The target was the bacterial Co2+/Mg2+ efflux protein ApaG: MVSYVETTNEIEVTVRPVYLDGQSDLMNRRFVFGYFVRIDNNGFEEVQLLRRHWHIRDGNGQTREVEGEGVIGIQPLIGVGEFHEYNSFCVLGSFEGSMHGTYLMERTSGERFKVNIPRFFLTAAAN

The starting design was a 63-residue minibinder: MKEIEDLTLEELKEKYGPFNDVKFTDGEIEPDQVPFIIPKLPFEEQVKVLDTGYRLLQEEAKQ

The site on ApaG lay mostly on β-strands. There the target offered nonpolar side chains (Val18, Phe36, Phe89), polar ones (Asn87, Ser88) and positive charges (Arg52, Arg64), with Arg30 and Ile72 in loops and Gln23 in a helix. All structures and binding effects were computed rather than measured. Each mutant was built from, and compared with, the best design so far, called the baseline. Below, residues belong to the binder unless assigned to the target.

The first mutant combined Asn20Phe in a loop with Leu50Ile in the second helix. The starting design had no reliable placement on ApaG, so the old contacts were unknown. The prediction was that the pair weakened binding. The mutant could not be placed either, leaving the loss unexplained.

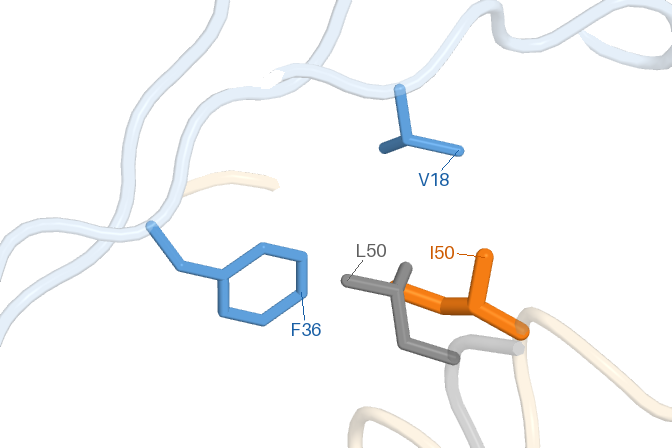
Leu50Ile near target Val18 and Phe36, with the old binder overlaid on the new pose (old side chain gray, new orange, target blue). The close-ups each come from a single predicted structure, whose polar contacts are dashed; the text counts only contacts that most of the models share.

Next came Val34Leu and Phe36Pro in the loop, with Phe43Leu and Val47Met in the helix. In the model, these nonpolar exchanges seemed to hurt binding. Again, no dependable interface emerged to show why.

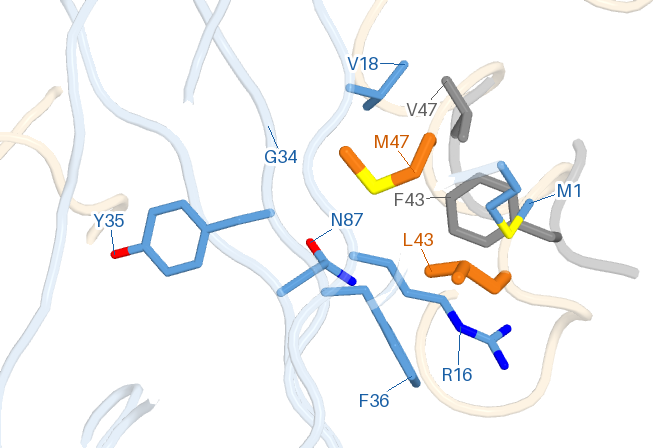
Phe43Leu and Val47Met near target Met1, Arg16, Val18 and Phe36.

The third mutant carried Pro31Glu, Gln33Leu and Pro35Asp in the loop and Arg55Ser in the helix. The set was predicted to be affinity-reducing. It added negative charge and removed backbone restraints, but without a credible complex neither effect could be blamed.

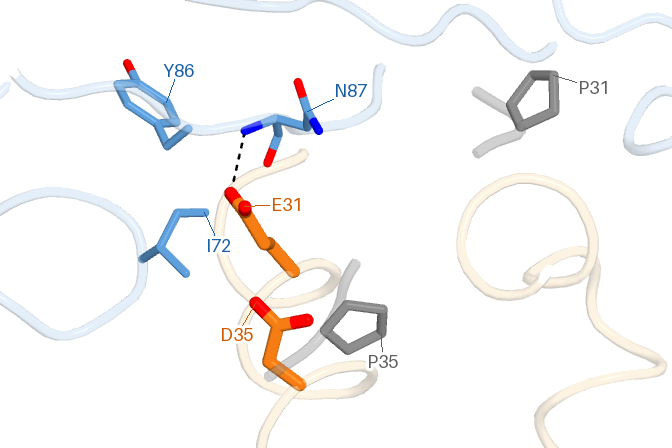
Pro31Glu and Pro35Asp near target Ile72, Tyr86 and Asn87, with the old binder overlaid on the new pose.

Asp51Ser and Gly53Leu altered two helix positions whose partners were still unknown. After these replacements, the binder showed a predicted gain in affinity and became the baseline. It now took a defined position, with Ser51 hydrogen-bonded to target Gln23. Leu53 made no lasting target contact, but leucine favors helices more than glycine does and may have steadied the fold. Their contributions were not separated.

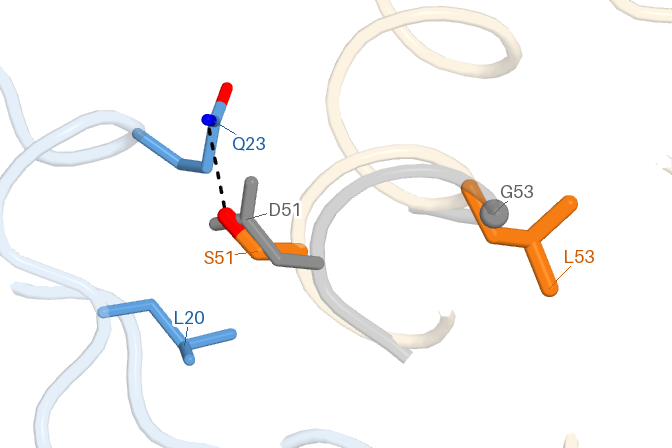
Asp51Ser and Gly53Leu with target Leu20 and Gln23.

Val47Ile and Leu50Lys followed. Val47 had rested against target Val18 and Phe36, and Leu50 against target Gly34, Phe36 and Phe89. With this pair, the modelled binder held the target less firmly. Its placement became uncertain, plausibly because a charge or extra bulk suited this nonpolar patch poorly.

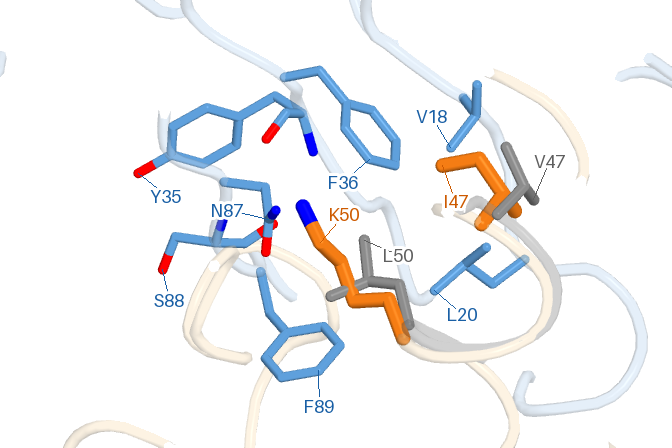
Val47Ile and Leu50Lys, overlaid on the earlier pose, near target Val18, Phe36 and Phe89.

The sixth mutant joined Val34Trp to Arg55Gln. Val34 had made a backbone hydrogen bond to target Ser88, while Arg55 lay against target Gln23. The calculation suggested greatly weakened binding. No clear binding mode survived. The large indole may have crowded the loop, although losing Arg55 could also have mattered.

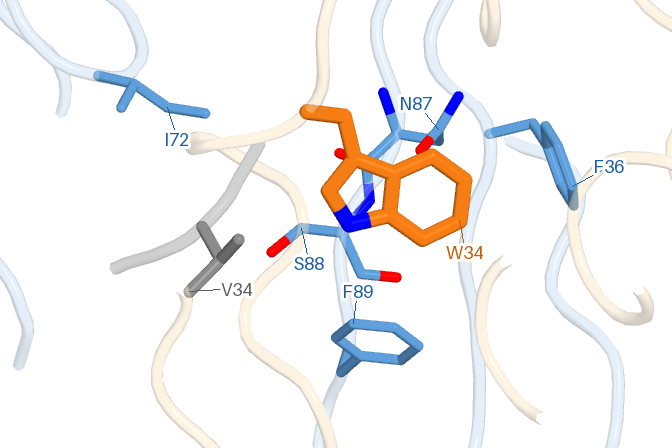
Val34Trp, overlaid on the earlier pose, near target Asn87, Ser88 and Phe89.

Val34Thr changed the same position, alongside Lys40Met at a loop residue with no regular target partner. The pair seemed binding-neutral in the model and was not kept. Thr34 preserved the backbone bond to target Ser88, probably because threonine has nearly the shape of valine.

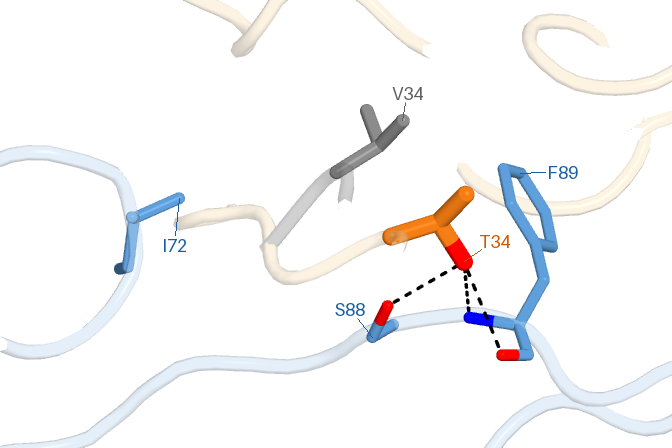
Val34Thr near target Ile72, Ser88 and Phe89.

Phe36Ile, tested alone, replaced a loop residue whose backbone bonded to target Asn87. It was computed to be affinity-neutral, so the baseline stood. Ile36 kept a backbone bond and touched target Asn87 and Phe89, suggesting that the aromatic ring was dispensable.

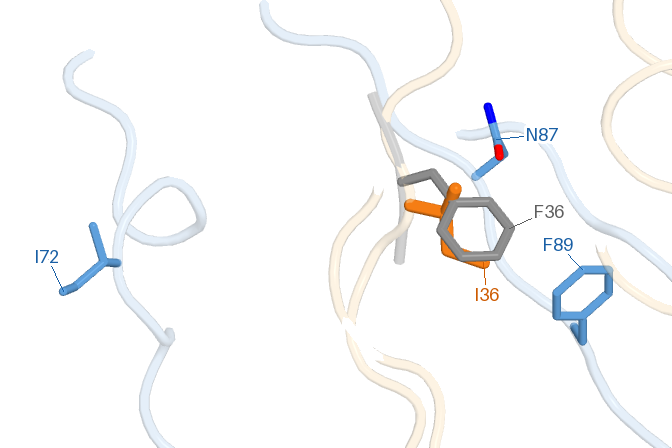
Phe36Ile near target Ile72, Asn87 and Phe89.

Pro31Lys replaced a loop proline that sat against target Arg64 and Val66. Afterward, the binder showed a predicted loss in affinity and could no longer be placed reliably. Lysine removed a rigid ring and probably brought positive charge near the target's arginine, either of which could have been costly.

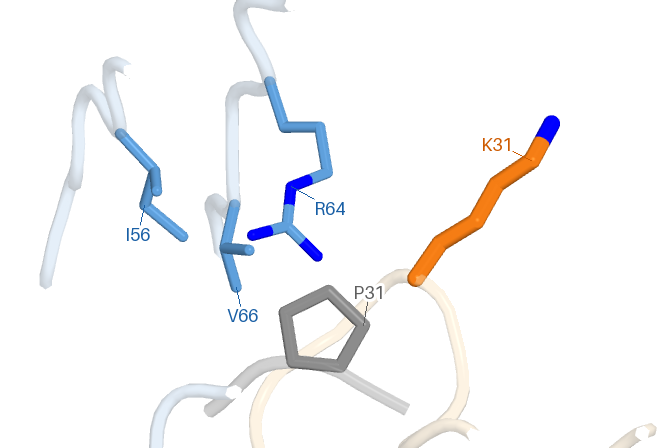
Pro31Lys, overlaid on the earlier pose, near target Ile56, Arg64 and Val66.

The tenth mutant carried the loop replacements Pro35Ser and Ile38Thr. Pro35 had only grazed target Ile72 and residues 86 to 88, while Ile38 leaned on target Asn87. With both changes, the binder was expected to hold more firmly, and it became the baseline. Ser35 settled against target Ile72 and Ser88, and Thr38 touched target Glu85 and hydrogen-bonded to target Asn87. Val34 also reached target Phe89. Small hydroxyl side chains apparently suited this polar stretch of strand.

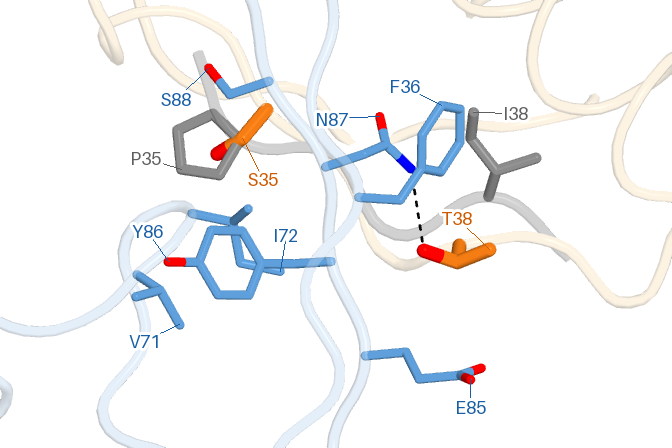
Pro35Ser and Ile38Thr near target Ile72, Glu85, Asn87 and Ser88.

Phe36Leu and Ser51Asp changed residues hydrogen-bonded to target Asn87 and Gln23, respectively. The prediction was that binding stayed about the same, and neither was retained. Both new residues bonded to the same partners. That aspartate could return hinted that Leu53 had mattered more in the fourth mutant.

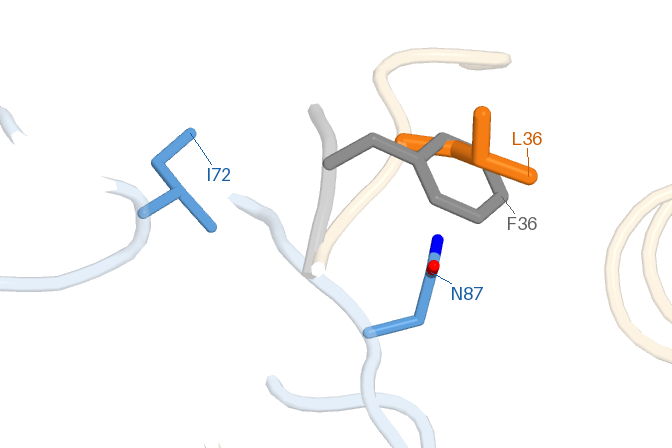
Phe36Leu near target Ile72 and Asn87.

Val47Thr and Leu50Tyr altered the helix residues covering target Val18, Gly34, Phe36 and Phe89. They seemed to hurt modelled binding severely, leaving no trustworthy complex. As with Val47Ile and Leu50Lys, added polarity and bulk probably disrupted a close hydrophobic fit.

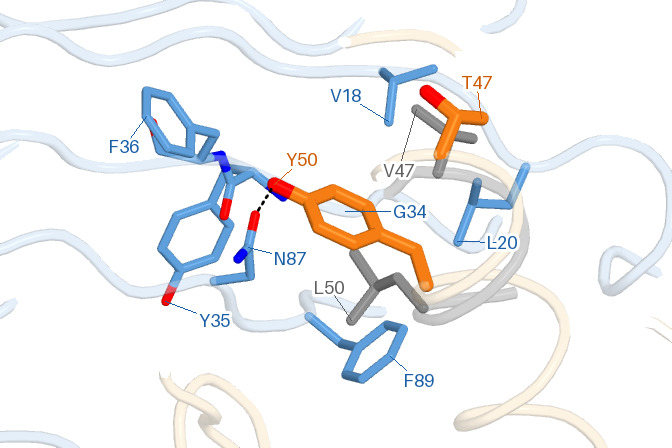
Val47Thr and Leu50Tyr, overlaid on the earlier pose, near target Val18, Phe36 and Phe89.

Val34Ile and Ser35Pro replaced neighbors that together contacted target Ile72, Ser88 and Phe89. The prediction classed the pair as affinity-reducing. Contacts with target Ile72 and Phe89 persisted, but both residues lost target Ser88, including the backbone bond from position 34. The loop may have shifted off the strand.

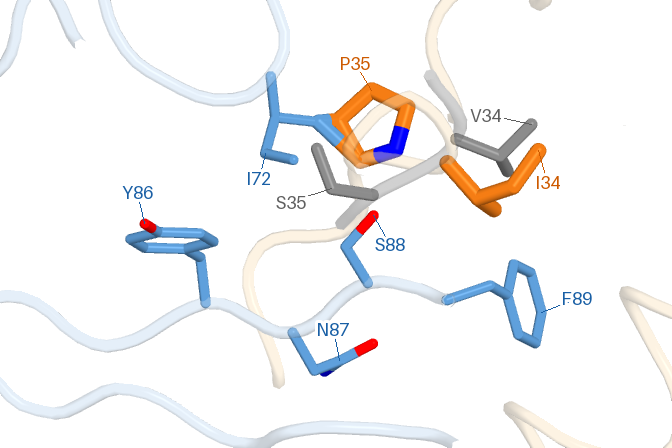
Val34Ile and Ser35Pro near target Ile72, Ser88 and Phe89.

Phe36Ile then returned with Pro18Gly. Phe36 had touched and backbone-bonded to target Asn87, whereas the loop residue Pro18 had no stable partner. The resulting binder showed a computed gain in affinity and became the baseline. Ile36 kept a backbone bond, Ser35 gained hydrogen bonds to target Asn87, and Phe19 replaced Asn20 against target Ile72. Since Phe36Ile had been neutral in an earlier background, glycine's flexibility may have allowed this rearrangement.

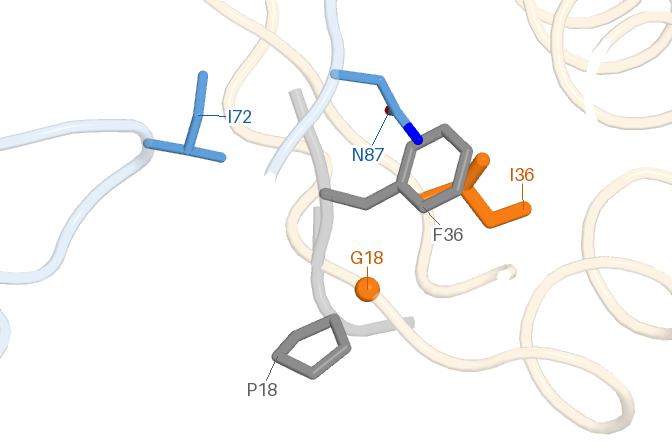
Phe36Ile and Pro18Gly with target Ile72 and Asn87.

Asn20Tyr changed a loop residue that now lacked persistent target contact. With tyrosine there, the modelled binder held the target more firmly, and the replacement was kept. Tyr20 found no steady partner either, so contacts did not explain the gain.

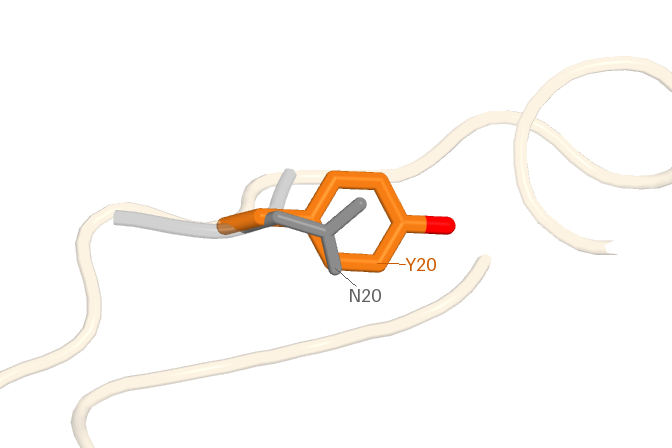
Asn20Tyr, with no target residue close enough to draw.

The sixteenth mutant combined Glu3Lys, Phe19Tyr, Thr25Pro and Ile37Asn. Of these loop residues, only Phe19 had consistently touched the target, at Ile72 and Ile74. The set was predicted to strengthen binding and was carried forward. Tyr19 lay against target Ile72 and Gly73, while the other three remained unengaged. Elsewhere, Glu30 formed a salt bridge with target Arg64, Ile29 met target Phe89 and Pro31 met target Tyr35, although Asp32 lost backbone bonds to target Arg52 and Phe89. A reseated loop may have helped, but no single replacement could be credited.

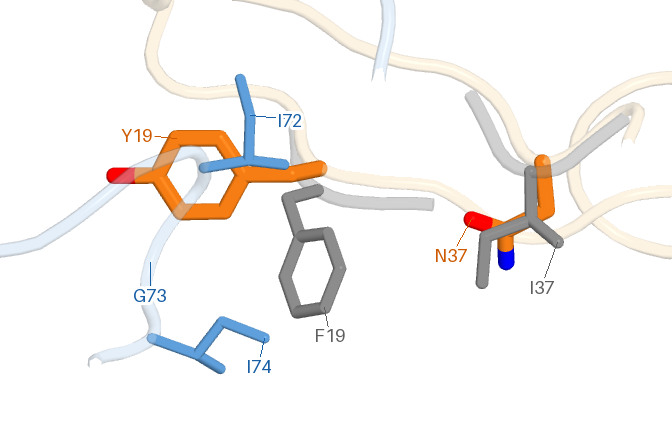
Phe19Tyr and Ile37Asn with target Ile72, Gly73 and Ile74.

Ser35Trp was paired with Gln58Glu in the helix. Ser35 had touched target Ile72 and hydrogen-bonded to target Asn87, while Gln58 only brushed target Arg30. The pair seemed to impair predicted binding. Glu58 formed a salt bridge with target Arg30, and Trp35 bonded to the backbone of target Ile72, but the serine's hydrogen bonds disappeared. Glu28 also lost target Val91, and Pro31 lost target Tyr35 and Met99. These losses apparently outweighed the gains.

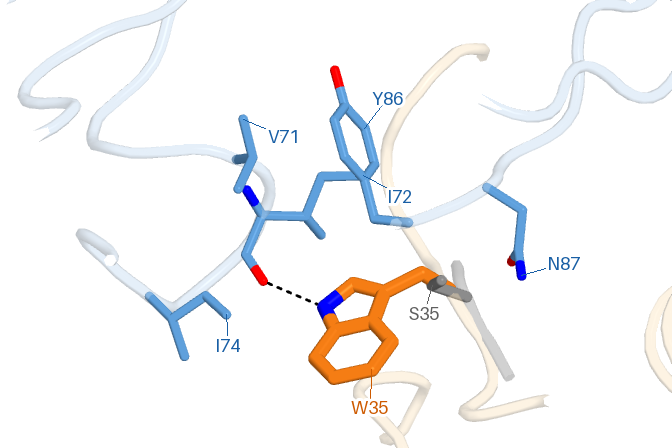
Ser35Trp near target Ile72, Tyr86 and Asn87.

The best design was the sixteenth mutant, predicted to bind far better than the start: MKKIEDLTLEELKEKYGGYYDVKFPDGEIEPDQVSINTPKLPFEEQVKVLSTLYRLLQEEAKQ

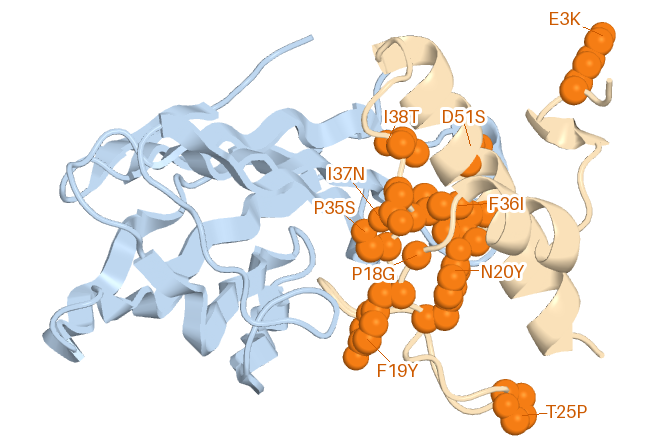
The final complex, with the target pale blue, the binder pale orange and side chains that differ from the start as orange spheres.

Overall, the predictions favored a helix with a hydrophobic face, in which Phe43, Val47, Leu50, Leu53 and Tyr54 covered the patch around target Val18, Phe36 and Phe89. Position 51 accepted serine or aspartate as a hydrogen-bond partner for target Gln23.

In the loops, they favored a valine-sized residue at 34, serine at 35, and backbone bonds from 34 and 36 to target Ser88 and Asn87, with phenylalanine, leucine or isoleucine tolerated at 36. Pro31 supplied compact nonpolar packing, and an aromatic ring at 19 covered target Ile72. The acidic Glu28, Glu30 and Asp32 paired with target Arg30, Arg64 and Arg52, respectively, although they were never varied. The predictions argued against lysine at 31 and, on evidence from combined replacements only, against polar or bulkier residues at 47 and 50, larger residues at 34, and proline or tryptophan at 35.